User: The target is a bacterial tetratricopeptide repeat-containing protein: MEKRLAMLENLTSSGKADAFAWYALALEYKSKGRIDDALQTFSTLRDKDPGYIPMYLMAGSMLVEAGREDEARTWLHDGIERASAAGNAHARDEMTALLESIA

The starting binder is a nanobody: EVQLVESGGGVVQPGGSLRLSCAASGFQGGIQIVYWYRQAAGIERELIASIHDDDHPQYVDSVKGRFTISRDNSENTMYLQMNSLRAEDTGLYYCTALVEYVGGRYVGLVDYWGQGTLVTVSS

Here is the predicted structure of the unmutated complex.
Amino acid sequence: MEKRLAMLENLTSSGKADAFAWYALALEYKSKGRIDDALQTFSTLRDKDPGYIPMYLMAGSMLVEAGREDEARTWLHDGIERASAAGNAHARDEMTALLESIA
Amino acid sequence: EVQLVESGGGVVQPGGSLRLSCAASGFQGGIQIVYWYRQAAGIERELIASIHDDDHPQYVDSVKGRFTISRDNSENTMYLQMNSLRAEDTGLYYCTALVEYVGGRYVGLVDYWGQGTLVTVSS
Repeated sequence: MEKRLAMLENLTSSGKADAFAWYALALEYKSKGRIDDALQTFSTLRDKDPGYIPMYLMAGSMLVEAGREDEARTWLHDGIERASAAGNAHARDEMTALLESIA
Repeated sequence: EVQLVESGGGVVQPGGSLRLSCAASGFQGGIQIVYWYRQAAGIERELIASIHDDDHPQYVDSVKGRFTISRDNSENTMYLQMNSLRAEDTGLYYCTALVEYVGGRYVGLVDYWGQGTLVTVSS
């Protein structure tokens, strides 16, 4: 049943969806193996709230798993910059480690 | 320790009403989306309702107009008001919580489940 996905799609199409709603939708697409839909959804979230730090690691990790390492590097570099600016050392270090694993 | 505990199930006649509660403890305000599921004997669990913090409830067609999902963040309690109950509503009802943080700790995006509460609609 794809009712949960449909409910998340309805939520994000409302015009008032917050960053969490977009993030949950992207992860639902990812869990179903719909990598390009997930990536498009992460990109939409980034346009709306580039400071939503968790999306960078999740998008990067998804892309690494999919063998799309050049795209993953871009997401992780951006995420590291955002985490550093926000003083979020834990997120910065986590993304740095993943980025180094594919260097 | 995080926990969801459902209550309010019972035996009711067709056309009757029940209010299910889901008490959340240990989450410290981290619950983002609440879902209700039900499971009849021999059938897969069915998602029936959801609500996000923006007060935007959604329902499947089979319960729309009869069931109302709500949450009271001040008491960390979620509710499912069930009216005009029918025999096909019989089943085990679960609340679930989609959580990003527990306290201040990021846990990813994780579903937590209660143990379920039994609703029996019988003549």

How does it sit on the target?

Model: All structures here, and all judgments of stronger, weaker or unchanged binding, are computed rather than measured. Numbering is sequential along each chain, with no antibody scheme.

The nanobody lies across several helices and their loops. Its Gln32 and Ile33 in CDR1 and Leu98, Glu100 and Leu109 in CDR3 surround target Phe20. CDR2 meets target Met7, Asn10, Leu11, Lys16 and Asp18, while framework residues rest against target Lys3, Arg4 and Met7. Each round alters the best design so far, the parent sequence.

User: Does His56Phe leave the binder's affinity intact?

Model: Predicted affinity actually increases. In CDR2, histidine touches target Leu11, whereas phenylalanine also reaches Asn10, Ser14 and Lys16. The larger, nonpolar ring probably covers this helix end more fully. Phe56 joins the parent sequence.

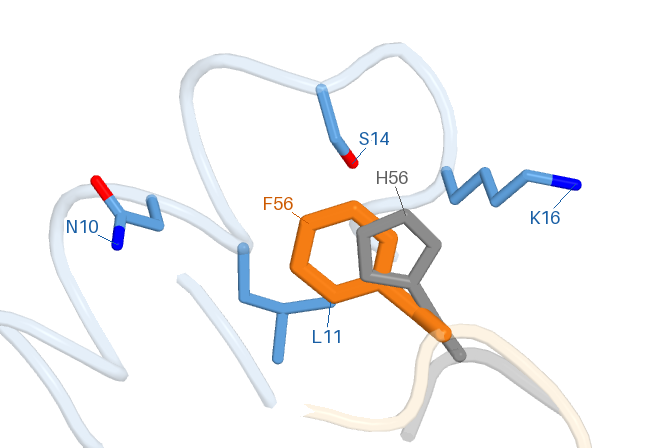
His56Phe, with the old side chain gray, the new one orange, and target Asn10, Leu11, Ser14 and Lys16 blue. Only one of the repeated predictions is pictured each time, with dashes for its possible hydrogen bonds; only those that persist from model to model count as bonds in the text.

User: Tell me whether His52Tyr with Asp55Gly binds better or worse than the parent sequence.

Model: Far worse, by prediction. In CDR2, His52 touches target Leu11 and hydrogen-bonds to Asp18, while binder Asp55 forms a salt bridge with target Lys16. The variant cannot be placed reliably. Tyrosine may crowd the site and glycine gives up a charge, but their effects cannot be separated.

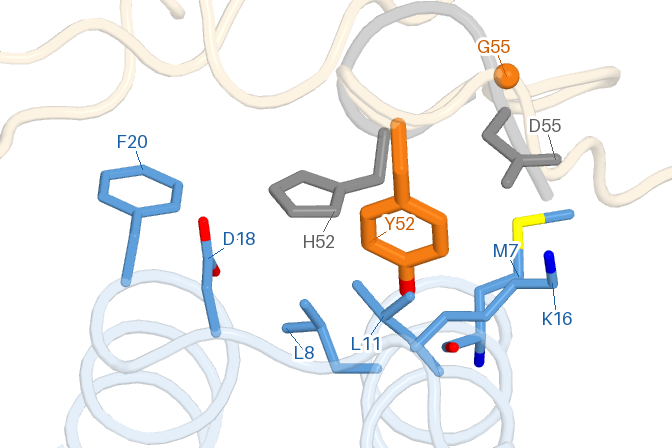
His52Tyr and Asp55Gly overlaid on the parent pose, near target Leu11, Lys16 and Asp18.

User: Is binding diminished with Gln32Phe and Asp111Arg?

Model: Yes, predicted binding is greatly diminished. The parent's Gln32 lies against target Phe20, and its Asp111 in CDR3 pairs with target Arg4. No dependable arrangement emerges for the variant. Facing one arginine with another could cause repulsion, though the new phenylalanine may also contribute.

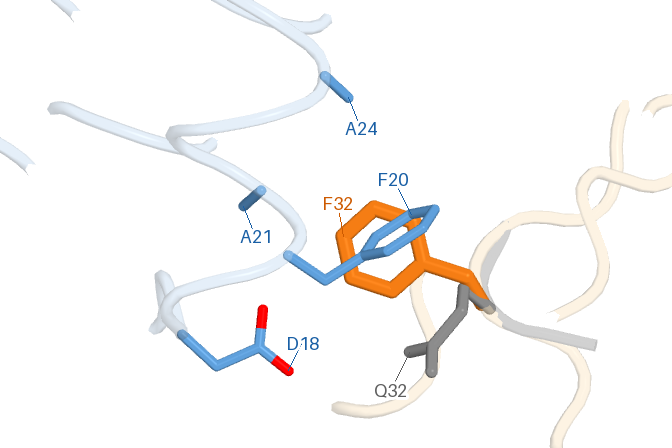
Gln32Phe overlaid on the parent pose, near target Asp18, Phe20 and Ala21.

User: Do Ile33Lys and His52Val leave affinity intact?

Model: No, computed affinity drops sharply. Ile33 offers target Phe20 a hydrophobic surface, and His52 bonds to target Asp18. The new contacts are uncertain, but lysine would bring charge into a nonpolar patch, and valine's side chain cannot hydrogen-bond.

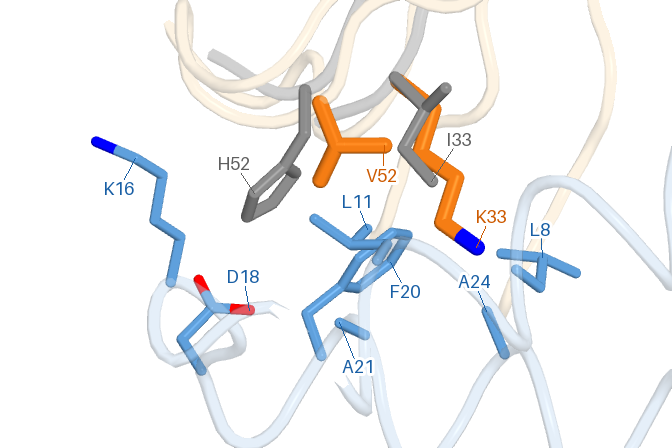
Ile33Lys and His52Val overlaid on the parent pose, near target Leu11, Asp18 and Phe20.

User: Is binding better or worse with Asp55Ile and Gln58Trp?

Model: It is predicted to be much worse. Gln58 in CDR2 rests on target Met7 and hydrogen-bonds to its backbone and to Asn10. The variant has no trustworthy placement. Tryptophan may be too bulky here, and isoleucine cannot keep the salt bridge to target Lys16.

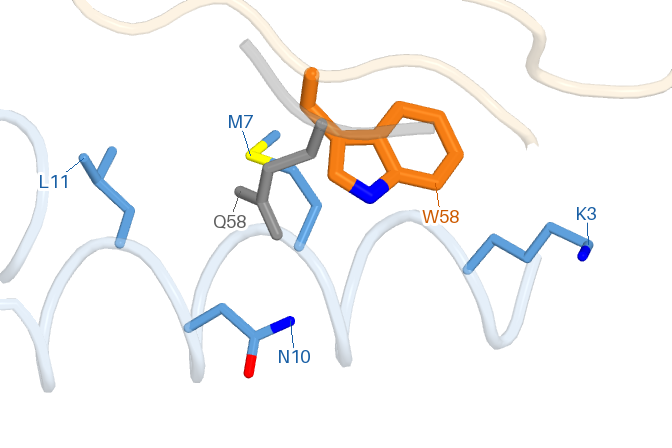
Gln58Trp beside target Lys3, Met7, Asn10 and Leu11.

User: Do Asp53Tyr and Gly103Phe diminish binding?

Model: No, modelled binding is enhanced. Asp53 in CDR2 has no consistent partner, whereas tyrosine lies against target Asp18 and hydrogen-bonds to it. Position 103 in CDR3 makes no lasting contact before or after, and binder Tyr106 loses its hydrogen bond to target Tyr23. Replacing an acid near Asp18 with a hydrogen-bond donor plausibly helps, although neither substitution is tested alone. Both carry forward.

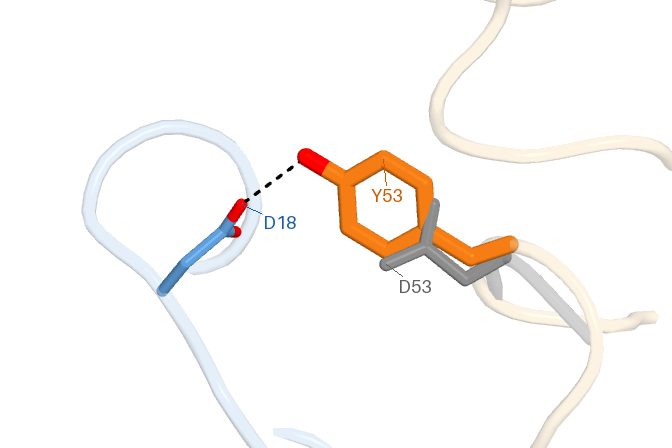
Asp53Tyr beside target Asp18.

User: Does Phe56Gln preserve affinity?

Model: No, predicted affinity drops. Glutamine still touches target Leu11 and adds a hydrogen bond to Ser14, but loses the ring's contacts with Asn10 and Lys16. Broad coverage seems worth more than that bond, so Phe56 stays.

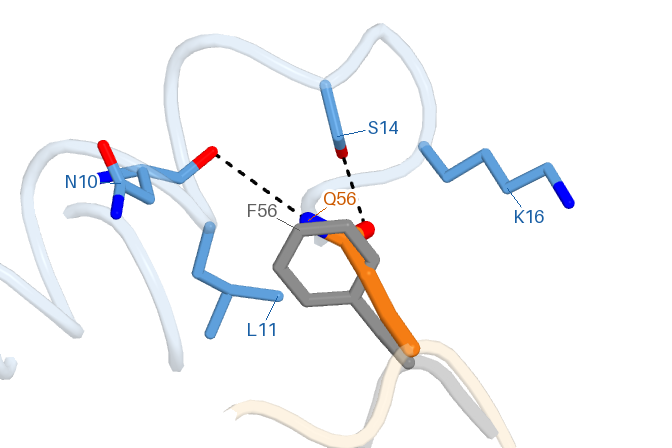
Phe56Gln among target Asn10, Leu11, Ser14 and Lys16.

User: Tell me whether Ile33Val binds better or worse.

Model: Worse, as computed. Both side chains touch target Phe20, so the contacts alone do not explain it. Valine is one carbon smaller and may fill the space less snugly.

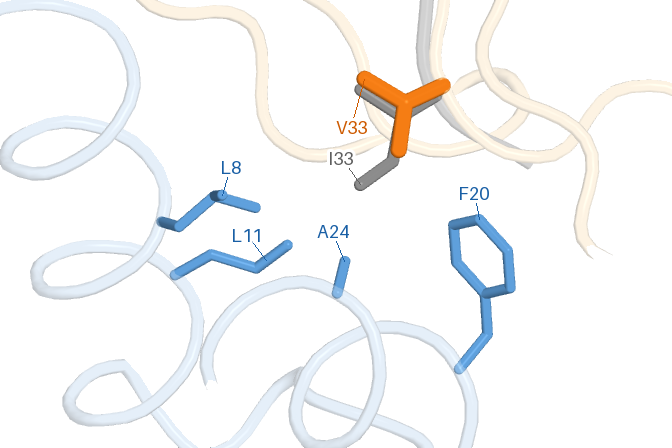
Ile33Val near target Leu8, Leu11, Phe20 and Ala24.

User: Is binding diminished with Phe56Leu and Tyr106His?

Model: Yes, it is expected to weaken. Leucine keeps target Leu11 and Lys16 but misses Asn10 and Ser14. In CDR3, Tyr106 touches target Pro54 and Ala91 and hydrogen-bonds to Asn88; histidine touches Leu57 and Ala91, with a backbone hydrogen bond to Glu94. Either the reduced coverage or the shifted CDR3 contacts could be responsible.

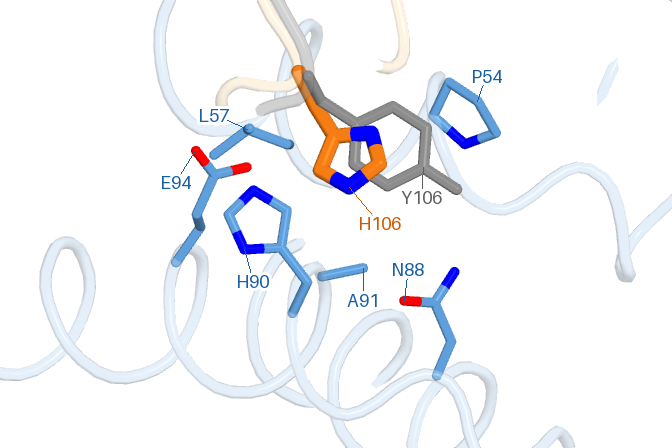
Tyr106His among target Pro54, Leu57, Asn88, Ala91 and Glu94.

User: Does Gln58Lys leave affinity intact?

Model: No, predicted affinity falls steeply, and the binder's position becomes uncertain. Glutamine's amide can both donate and accept hydrogen bonds, which appears to suit the target's Met7 backbone and Asn10. Lysine is longer, charged and only donates.

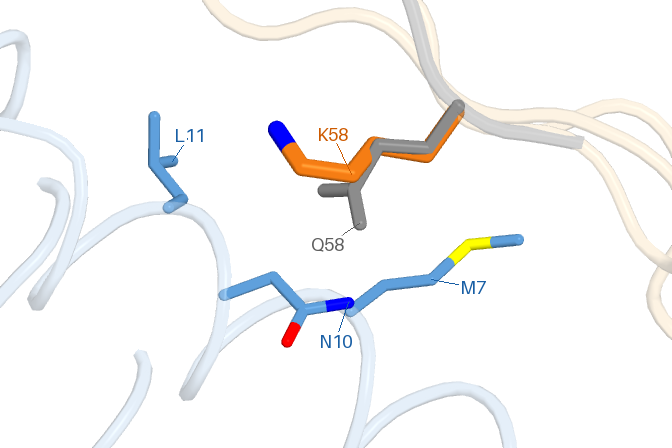
Gln58Lys overlaid on the parent pose, near target Met7, Asn10 and Leu11.

User: Does Asp55Trp with Gln58Val bind better or worse?

Model: Far worse in the predictions, with no reliable complex to inspect. Tryptophan lacks the charge that pairs with target Lys16, and valine cannot reproduce glutamine's bonds to target Met7 and Asn10. The previous round suggests that losing Gln58 could be enough.

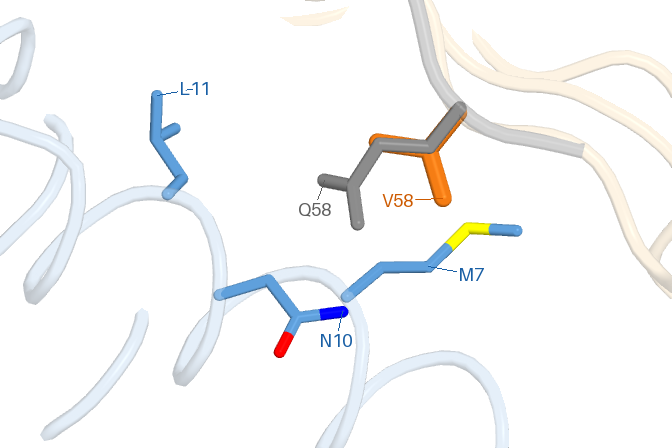
Gln58Val overlaid on the parent pose, near target Met7, Asn10 and Leu11.

User: Is binding diminished in the Asp111Gln variant?

Model: Yes, computed binding is severely diminished, and no convincing placement remains. Glutamine is polar but neutral, so it cannot replace aspartate's salt bridge with target Arg4. The negative charge probably matters here.

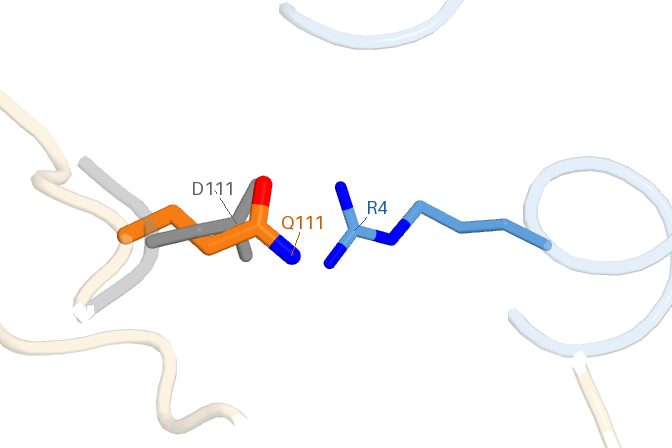
Asp111Gln overlaid on the parent pose, beside target Arg4.

User: Does Glu100His leave affinity unchanged?

Model: No, predicted affinity rises. Glutamate in CDR3 touches target Phe20 and hydrogen-bonds to Tyr52. Histidine keeps both interactions and also rests against Tyr52, suggesting that a ring suits this aromatic patch. Nearby, binder Arg105 gains contact with target Glu94, and binder Val107 replaces Tyr106 against target Pro54. His100 enters the parent sequence.

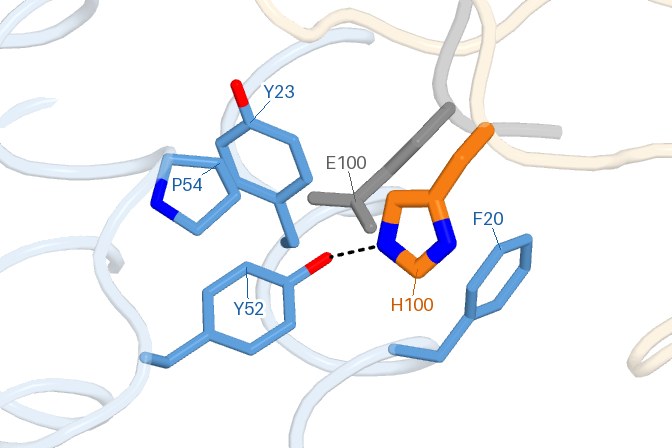
Glu100His among target Phe20, Tyr23, Tyr52 and Pro54.

User: Tell me whether Arg105Ser binds better or worse.

Model: Neither; modelled binding looks about equal. This CDR3 arginine touches target Leu57 and Glu94, while serine touches Glu94 and hydrogen-bonds to it. Binder His100 also loses its packing against target Tyr52. The gains and losses may offset each other, and the parent sequence keeps Arg105.

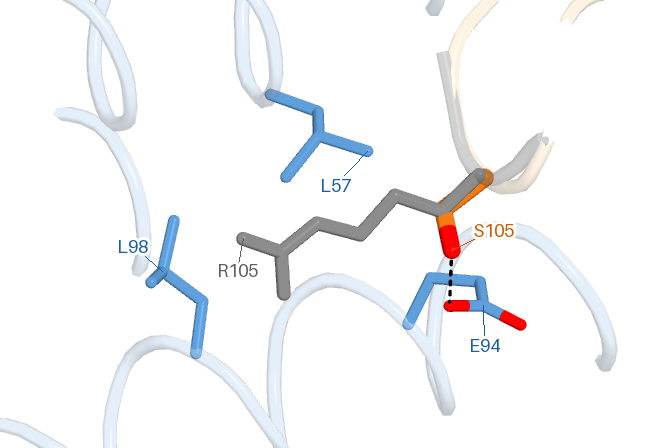
Arg105Ser near target Leu57, Glu94 and Leu98.

User: Is binding diminished with Gln32Gly and Tyr53Asp?

Model: Yes, predicted binding is diminished. Glycine only grazes target Phe20, where glutamine rests against it, and aspartate loses tyrosine's packing and hydrogen bond with target Asp18. Either loss could contribute.

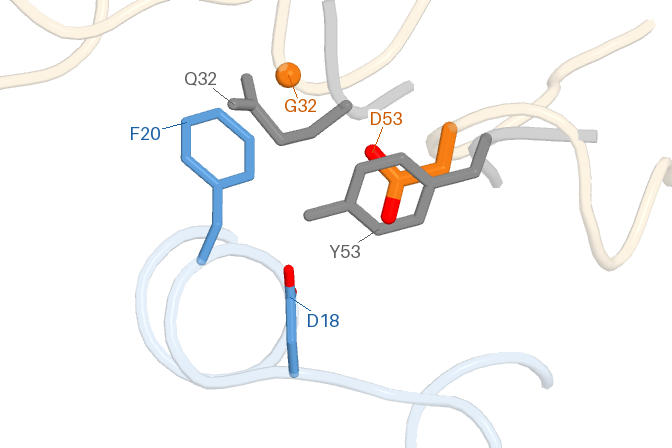
Gln32Gly and Tyr53Asp near target Asp18 and Phe20.

User: Does Gln32Gly alone leave affinity intact?

Model: No, computed affinity drops. Position 32 nearly loses touch with target Phe20, and binder Arg105 leaves target Glu94. Binder His100 and Tyr106 gain contacts with target Tyr23 and Pro54 respectively, apparently without compensating. Since glycine is costly by itself, the previous round does not establish what Tyr53 contributes.

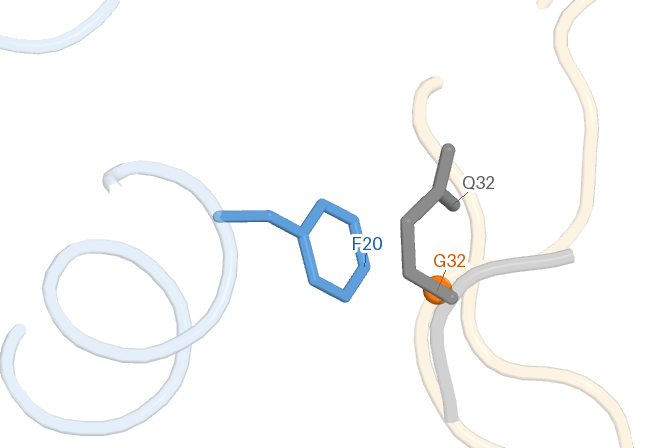
Gln32Gly beside target Phe20.

User: Is binding better or worse with Ile33Phe and His52Val?

Model: It is expected to be far worse, and the variant's contacts are unresolved. Phenylalanine may overfill isoleucine's space beside target Phe20. His52 touches target Leu11 and Ala17 and bonds to Asp18, a polar role that valine cannot fill. Neither substitution can be singled out.

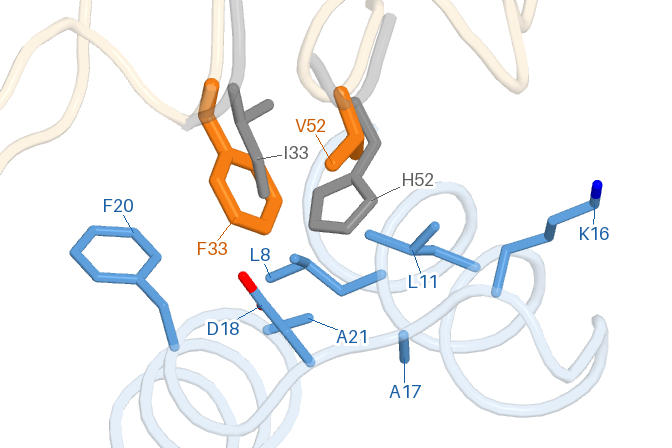
Ile33Phe and His52Val near target Leu11, Ala17, Asp18 and Phe20.

User: Does Phe56Asn diminish binding?

Model: Yes, predicted binding weakens greatly. Like glutamine, asparagine trades the ring's broad coverage for contact with target Leu11 and a hydrogen bond to Ser14. Binder Tyr53 and Asp55 also lose packing against target Asp18 and Lys16 respectively, although binder His100 gains target Tyr23. This wider loosening of CDR2 may explain the larger penalty.

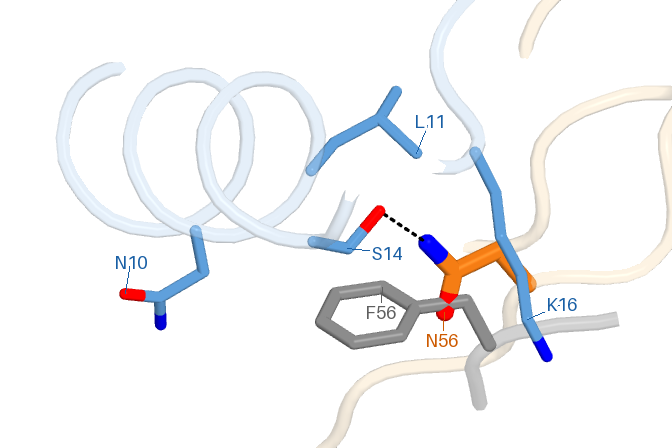
Phe56Asn among target Asn10, Leu11, Ser14 and Lys16.

User: Do Tyr59Ile and Asp111Tyr leave affinity intact?

Model: No, modelled affinity drops heavily. Tyr59 in CDR2 only brushes target Met7, and isoleucine has no regular partner. Tyr111 touches target Arg4 and hydrogen-bonds to it, but the salt bridge is gone. That loss is the likelier cause given Asp111Gln, though an effect from position 59 remains possible.

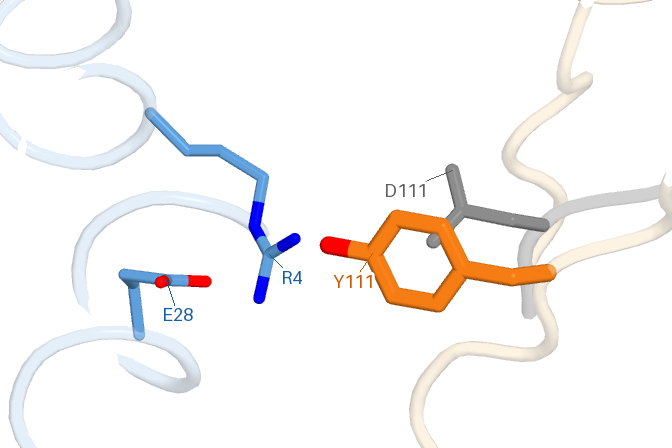
Asp111Tyr near target Arg4 and Glu28.

User: Which design ranks best overall, and what does this target want from a binder?

Model: The best carries Asp53Tyr, His56Phe, Glu100His and Gly103Phe, and is predicted to bind far better than the start, with a confidently modelled interface. Its sequence is: EVQLVESGGGVVQPGGSLRLSCAASGFQGGIQIVYWYRQAAGIERELIASIHYDDFPQYVDSVKGRFTISRDNSENTMYLQMNSLRAEDTGLYYCTALVHYVFGRYVGLVDYWGQGTLVTVSS

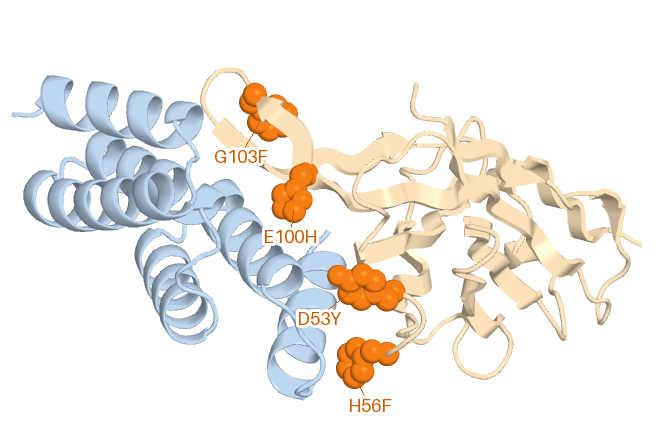
The whole final complex, with the target pale blue, the binder pale orange and the substituted side chains as orange spheres.

The predictions favor close packing around target Phe20, with isoleucine at binder position 33, glutamine over glycine at 32, and histidine at 100, which also engages target Tyr52. They favor a nonpolar aromatic ring at 56 over target Leu11, glutamine's amide at 58 for target Met7 and Asn10, and an acid at 111 facing target Arg4.

Binder His52 and Tyr53 bonding to target Asp18, and binder Asp55 pairing with target Lys16, also look worth keeping, though that evidence comes from paired substitutions. Position 105 tolerates serine, and Phe103 has no demonstrated role.

The predictions argue against amides at 56, smaller side chains at 32 or 33, replacing Gln58, and removing the negative charge at 111. On this surface, a new hydrogen bond seems a poor trade for the ring at 56 or the salt bridge to target Arg4.